# Stepwise substitutions in a minibinder against a Pseudomonas DUF3077 protein

The target was a DUF3077 domain-containing protein from Pseudomonas.

Target sequence: MTRRPVATTRAHPFGPSAGPALFTVNPSVPIHDALELASNMLRCVHELVITISDGDTNGQEIFAVQYLTEMAKALVEAAAEGVWDEERAQ

Starting minibinder: MIARQLEDLAEVIERAERYLEEQEDPDEEILSAFIAVLELAMMEIKLLFRVEDYTEEERREYERLRRQAEEVLAELKAKLREVQERRRRRRRR

Folding the sequences together gives this model.
């Protein structure tokens, strides 16, 4: 088998849609590190969603869901950009 | 990492199906969250297939789960549109 390319993240700004991005996924992070964190965040989101749907909450937990989902999305996208850049570079 | 992500995807599918089945008036934000988790989980697994070694069994399991996820996503999105339409009608005076 050919060796898989070594890919790293691209800088990926994100944050509240109203105004400038407040956060950035750092560039040059190994893909597996970024995706592992994204996976952990998605698992947290899933558990929170189940908890919220099963019981009474004060409504603040849904904001944590939104923040973590946004971060996981940014991580996956930054990783994907890195993979695509590596494939183009050959 | 793929095997773990496939297990997580299977669990999210099952819970989303249960939520749709059990909730007479599902919450807009919870529907949106299930949609987001399912879509991101699939996007991540597809990316992992490009950068990790995997077994034939893992590939077959993903294809099975993807079909289930697409069905659940269609139901989640249809219900979301229904809930959003009701909110718009209630806001009109």
């Amino acid at each position: 088998m050919t060796r898989r390319p070594v890919a790293t993240t691209r800088a990926h700004p994100f944050g509240p849609s109203a105004g400038p991005a407040l956060f950035t996924v750092n560039p040059s992070v190994p893909i597996h590190d970024a995706l592992e964190l994204a996976s952990n965040m998605l698992r947290c989101v899933h558990e929170l969603v189940i908890t919220i749907s099963d019981g009474d909450t004060n409504g603040q937990e849904i904001f944590a869901v939104q923040y973590l989902t946004e971060m996981a999305k940014a991580l996956v996208e930054a990783a994907a950009e890195g993979v695509w850049d590596e494939e183009r570079a050959q | 990492m793929i095997a773990r992500q496939l297990e997580d995807l299977a669990e999210v599918i099952e819970r989303a199906e249960r939520y749709l089945e059990e909730q007479e008036d599902p919450d807009e934000e919870i529907l949106s969250a299930f949609i987001a988790v399912l879509e991101l989980a699939m996007m991540e697994i597809k990316l992992l297939f490009r950068v990790e070694d995997y077994t034939e069994e893992e590939r077959r399991e993903y294809e099975r789960l993807r079909r289930q996820a697409e069905e659940v996503l269609a139901e989640l999105k249809a219900k979301l549109r229904e809930v959003q339409e009701r909110r718009r009608r209630r806001r009109r005076r």

All structures and binding outcomes here were computed, and none was tested by experiment.

1. The first step was R15F, in the binder's first helix, where Arg15 rested against the target's Ile50. Predicted binding was reduced, and the starting design remained the reference. Phe15 touched both Ile50 and His46 of the target, so the loss came despite wider contact. A flexible, charged side chain may suit this spot better than a rigid ring.

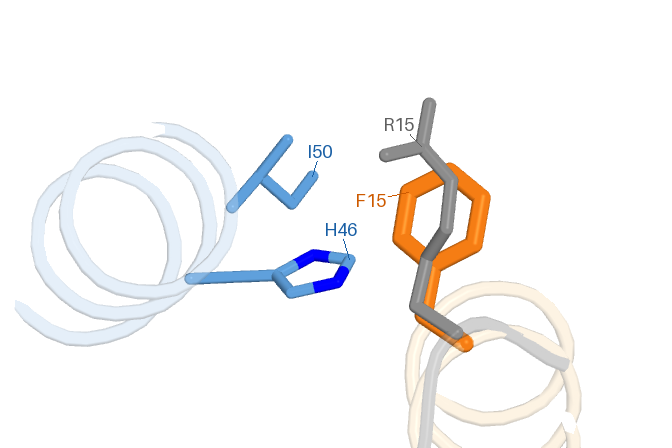
R15F beside the target's His46 and Ile50, with the old side chain in gray, the new one in orange and target residues in blue. Dashes in these pictures mark polar contacts in a single prediction; only those that persist from model to model count as bonds in the text.

2. L47N changed a leucine in the binder's second helix that sat among the target's Leu35, Ala79, Ala80 and Val83. The result was a large predicted loss. Asn47 kept only Ala80, and the binder's Met1 also lost the target's Leu35 and Glu36. A short, polar amide probably could not fill this hydrophobic patch.

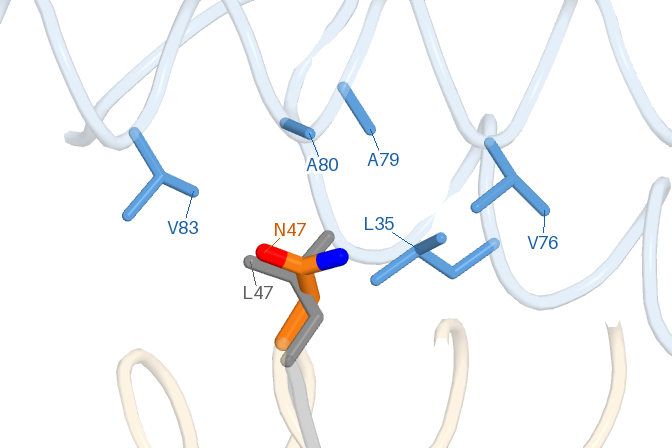
L47N with the target's Leu35, Ala79, Ala80 and Val83.

3. R4K and R15M came together. The binder's Arg4 had hydrogen-bonded to the target's Asn40, close to the like-charged Arg43, while Arg15 touched Ile50. Predicted binding fell sharply, and the pair was dropped. The variant could not be placed reliably on the target, leaving no contacts to interpret and no way to blame either substitution alone.

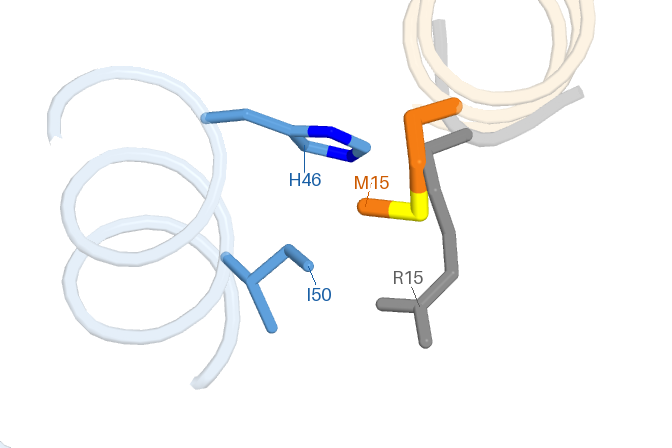
R15M with the target's His46 and Ile50.

4. Next came E29H, in the second helix, where the binder's Glu29 lay against the target's Ile62. This gave a predicted gain, and the variant became the reference. His29 touched the same isoleucine, so no new partner accounted for the difference. A largely uncharged side chain may simply be a better neighbor for Ile62 than a carboxylate, which prefers to stay in water.

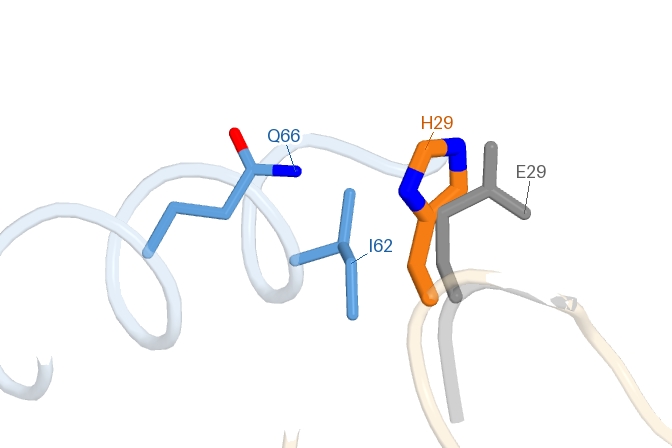
E29H with the target's Ile62 and Gln66.

5. Q5V and R50K altered the binder's Gln5, hydrogen-bonded to the target's Ser39, and Arg50, salt-bridged to its Glu87. Predicted binding was essentially unchanged, so the reference stood. Lys50 preserved the salt bridge, but Val5 only grazed Ser39, and the binder's Glu44 lost its own hydrogen bond to that serine. The Ser39 bonds seemed dispensable, unless the lysine offset their loss.

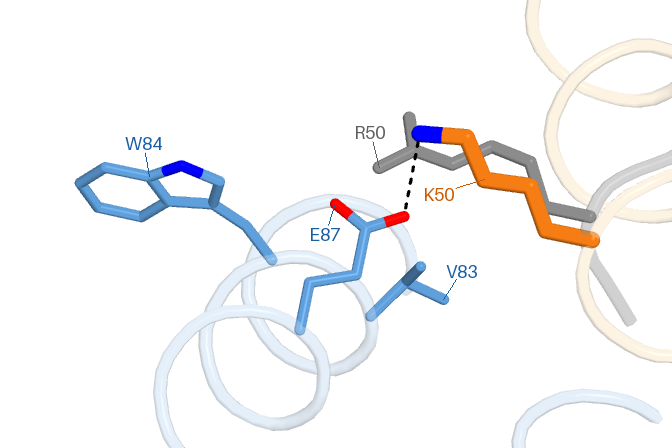
R50K with the target's Val83, Trp84 and Glu87.

6. M43Y put an aromatic ring in the second helix, where the binder's Met43 met the target's Val76. There was no clear predicted gain or loss, and methionine stayed. Tyr43 reached Ala80 as well as Val76, while the binder's Glu11 lost contact with the target's His46. The site apparently had room for a ring without needing one.

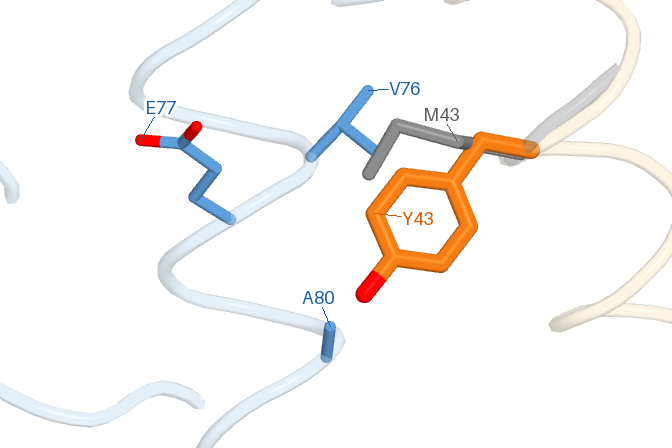
M43Y with the target's Val76, Glu77 and Ala80.

7. R15W replaced the binder's Arg15, which in the current reference touched the target's His46 and Ile50. It brought a predicted loss and was discarded. Trp15 touched the same residues, so the contacts did not explain the result. Together with phenylalanine, it suggested that arginine's charge or flexibility was worth more here than aromatic surface.

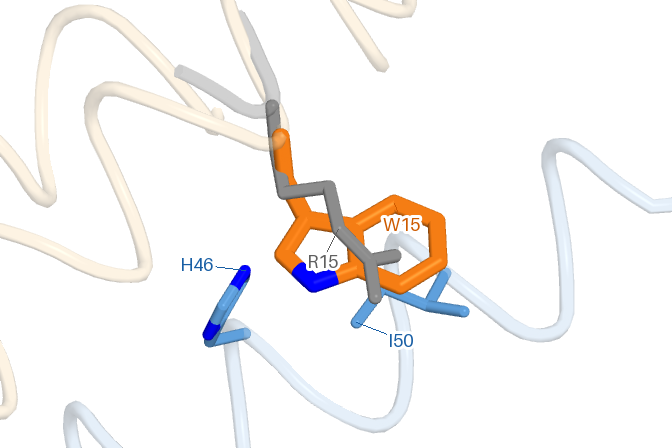
R15W with the target's His46 and Ile50.

8. V37L and L40I changed neighboring turns of the second helix. The binder's Val37 had touched the target's Val45, and Leu40 had touched Leu42, Ala72, Lys73 and Val76. Predicted binding was improved, and both substitutions joined His29 in the new reference. Leu37 extended to Leu42 and His46 while keeping Val45, and Ile40 traded Ala72 and Val76 for Thr69. Elsewhere, the binder's Glu44 gained the target's Val76, and Val51 gained Ile31 and Val83, though Glu11 slipped off His46 and Glu44 lay less closely against Ser39. The pair probably fitted the hydrophobic surface more snugly, but neither substitution could be credited alone.

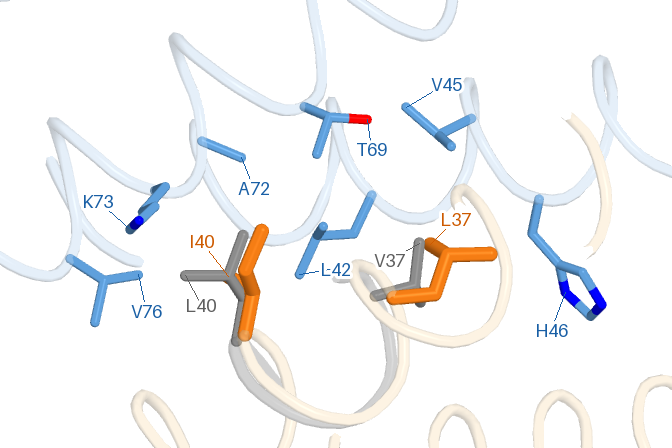
V37L and L40I with the target's Leu42, Val45, His46, Thr69, Ala72, Lys73 and Val76.

9. I30V shortened the binder's Ile30, which lay against the target's Ile52 and Ser53. Predicted binding held steady, and the reference kept isoleucine. Val30 retained both partners, suggesting that the missing methyl group had contributed little.

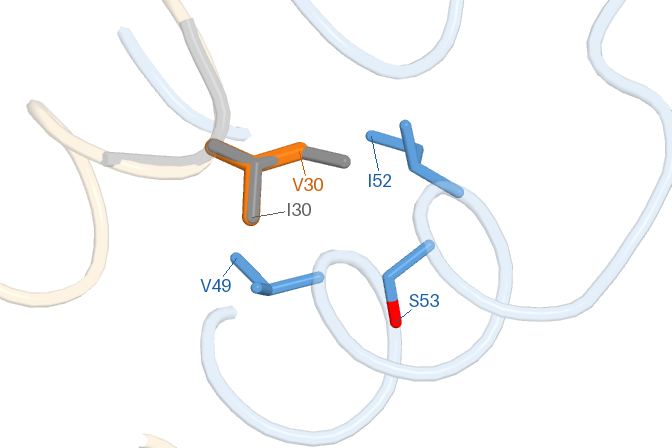
I30V with the target's Val49, Ile52 and Ser53.

10. R4L removed a positive charge from the first helix, where the binder's Arg4 lay against the target's Arg43. The prediction was about the same, and arginine stayed. Leu4 made only slight contact with Arg43, while the binder's Ile30 gained the target's Val49. Any relief from charge repulsion may have been small, or canceled by the looser contact.

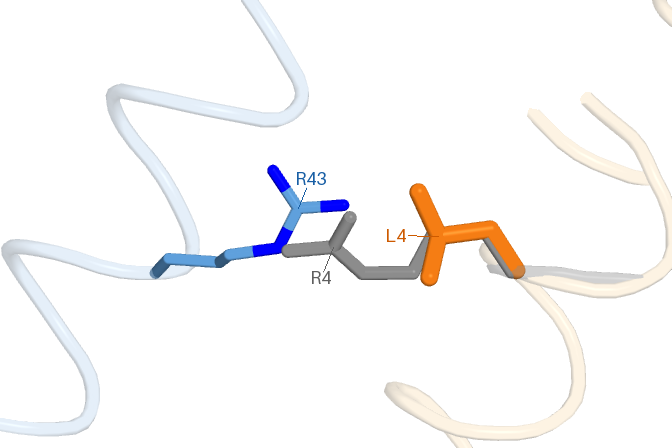
R4L with the target's Arg43.

11. I30A cut the binder's Ile30, still beside the target's Ile52 and Ser53, back to a methyl group. Predicted binding was unchanged, as was the reference. Ala30 merely brushed those residues and Val49, and the binder's Arg15 lost His46. However, the binder's Ala33, Ala36 and Ile40 picked up the target's Val49, Thr69 and Ala72, respectively. The helix may have settled enough to compensate for the smaller side chain.

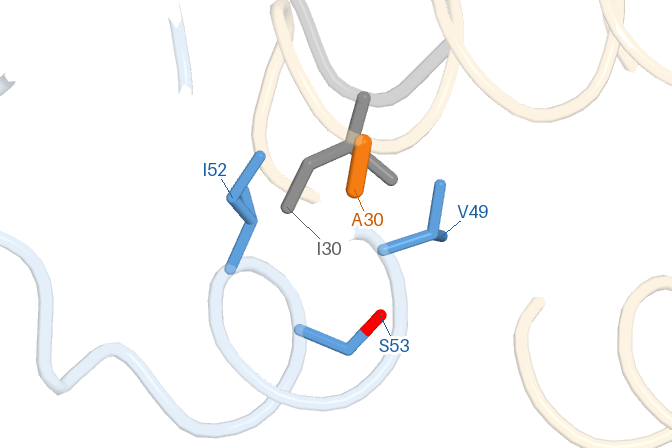
I30A with the target's Val49, Ile52 and Ser53.

12. E44Y replaced the binder's Glu44, which touched the target's Leu35 and Val76 and hydrogen-bonded to Ser39. The step was neutral for predicted binding and was not kept. Tyr44 hydrogen-bonded to the backbone of Leu35 and lay against Leu35, Ala38, Ser39 and Val76. Meanwhile, the binder's Leu48 lost Leu35 and Met1 lost Glu36, so the ring perhaps gained about as much as its neighbors gave up.

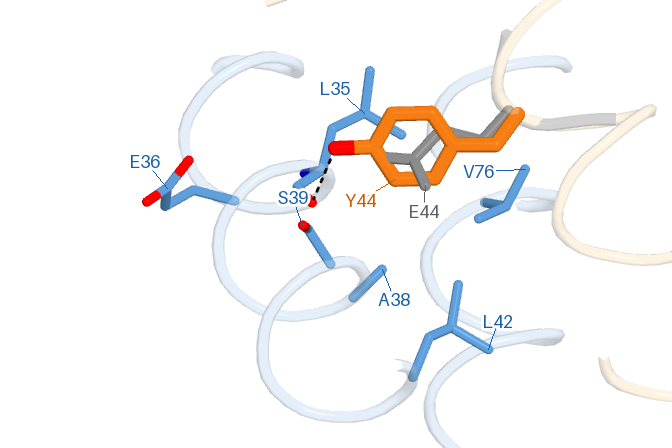
E44Y with the target's Leu35, Ala38, Ser39 and Val76.

13. V51W enlarged the binder's Val51, which met the target's Ile31 and Val83 at the end of the second helix. Predicted binding hardly moved, and valine stayed. Trp51 kept those partners, added the target's Arg4, Ala7 and Glu86, and made a backbone hydrogen bond to that arginine. The binder's Glu52 lost its hold on the target's His32, which Met1 now touched. Again, added bulk seemed to redistribute contacts without a net benefit.

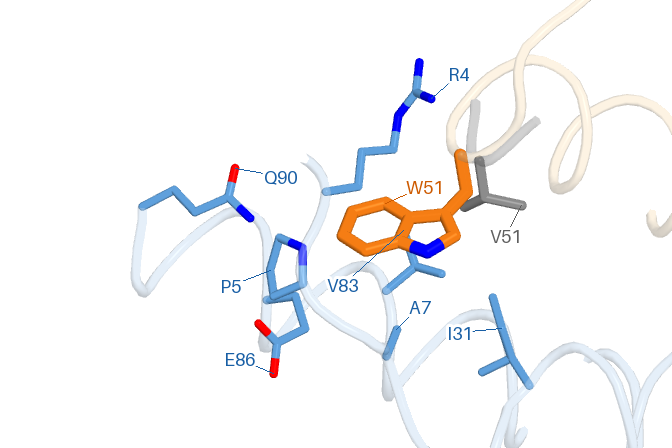
V51W with the target's Arg4, Ala7, Ile31, Val83 and Glu86.

14. I40K and L47T changed the binder's Ile40, set against the target's Leu42, Thr69 and Lys73, and Leu47, set against Leu35, Ala79, Ala80 and Val83. A large predicted loss followed, and the reference stood. No dependable bound structure emerged. Lysine would bring positive charge to a largely hydrophobic site beside Lys73, and threonine would probably underfill the other patch, as asparagine seemed to. Either or both could have been responsible.

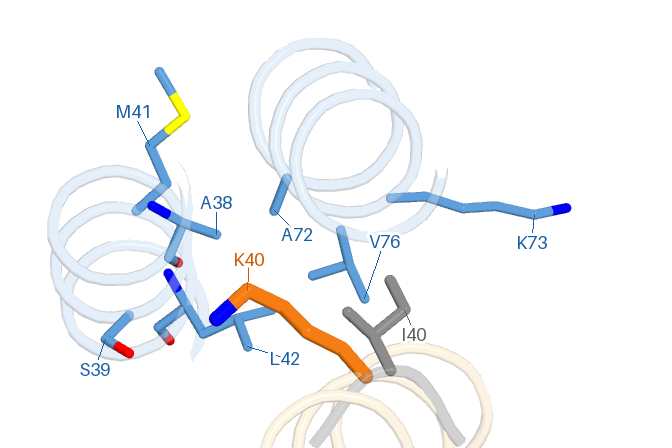
I40K laid onto the reference's pose, with the target's Leu42, Ala72, Lys73 and Val76.

15. F34H and L37P altered the binder's Phe34, which touched the target's Val49, and Leu37, which touched Leu42, Val45 and His46. Predicted binding stayed level, and neither was carried forward. His34 kept Val49 and hydrogen-bonded to Ser53, Pro37 touched Val45 and Thr69, and the binder's Ile40 gained Ala72. The new bond may have offset lost packing. Because proline usually destabilizes a helix, this apparent tolerance deserves caution.

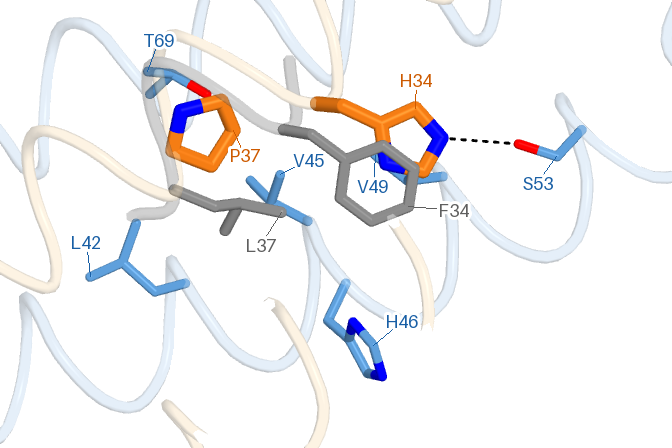
F34H and L37P with the target's Leu42, Val45, His46, Val49, Ser53 and Thr69.

16. A33M and L47W enlarged the binder's Ala33, which only skimmed the target's Val49 and Val65, and Leu47, in the patch formed by Leu35, Ala79, Ala80 and Val83. The pair produced a predicted loss and was set aside. Met33 reached Val49, Ile52, Ile62 and Val65, but Trp47 kept only Ala80 and Val83. The binder's His29 lost Ile62 and Val51 lost Val83, although Ile40 gained Ala72 and Glu44 gained contact with Ser39. Tryptophan may have fitted poorly where leucine sat, or methionine may have crowded His29.

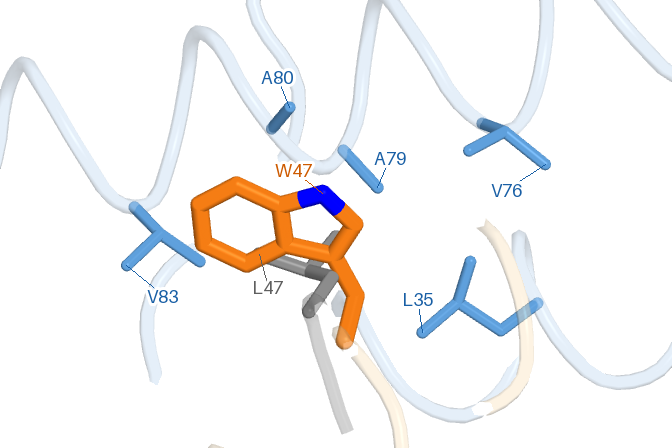
L47W with the target's Leu35, Ala79, Ala80 and Val83.

17. E52D shortened the binder's Glu52, a loop residue that touched and hydrogen-bonded to the target's His32. It made no clear difference to predicted binding, and glutamate stayed. Asp52 kept both interactions, though the binder's Met1 lost the target's Leu35. The loop could presumably present either acid to the histidine.

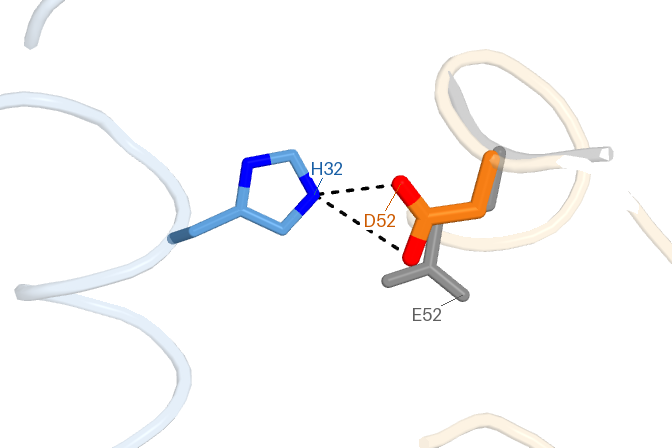
E52D with the target's His32.

18. H29L replaced the binder's His29, which lay against the target's Ile62. Predicted binding was unchanged, and the reference kept histidine. Leu29 touched the same residue. Since such different side chains performed alike, the gain in step 4 probably came from removing the glutamate.

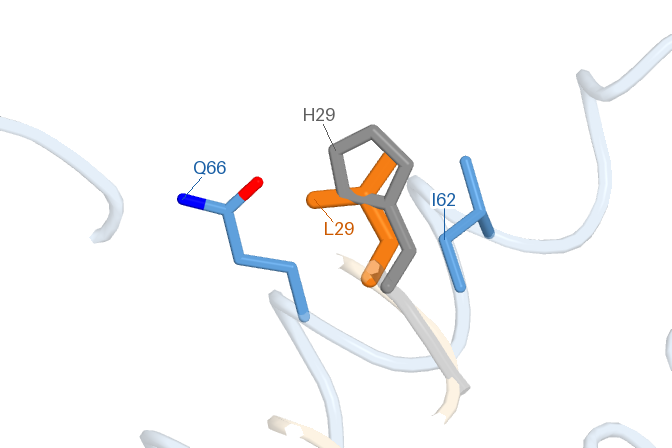
H29L with the target's Ile62 and Gln66.

The best design overall was the reference from step 8, carrying E29H, V37L and L40I. It had a confidently modelled interface and better predicted binding than the starting design.

Final minibinder: MIARQLEDLAEVIERAERYLEEQEDPDEHILSAFIALLEIAMMEIKLLFRVEDYTEEERREYERLRRQAEEVLAELKAKLREVQERRRRRRRR

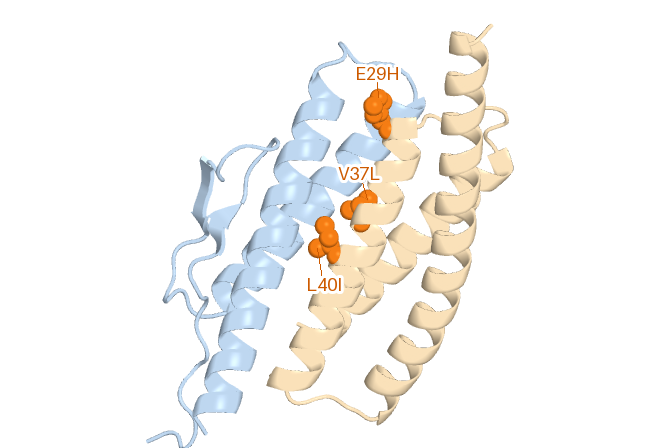
The final complex, with the target in pale blue, the binder in pale orange and the side chains that differ from the start as orange spheres.

Against this target, the predictions favored medium-sized aliphatic side chains along the binder's second helix. The clearest case was Leu47, facing the target's Leu35, Ala79, Ala80 and Val83. Leu37 and Ile40 were favored as a pair around the target's Leu42, Val45 and Thr69. Binder position 29 did better with histidine or leucine than with glutamate beside the target's Ile62, and position 15 did best with arginine beside His46 and Ile50.

The binder's Asp8, Arg50 and Glu52 made polar contacts with the target's Arg43, Glu87 and His32, though their necessity was not tested. Binder position 30 tolerated smaller side chains, and positions 43, 44 and 51 accepted aromatic ones without a predicted gain. The predictions argued against aromatic rings at 15, an acid at 29 and small polar residues at 47. Tryptophan at 47 and lysine at 40 were also suspect, although each was tried only alongside another substitution.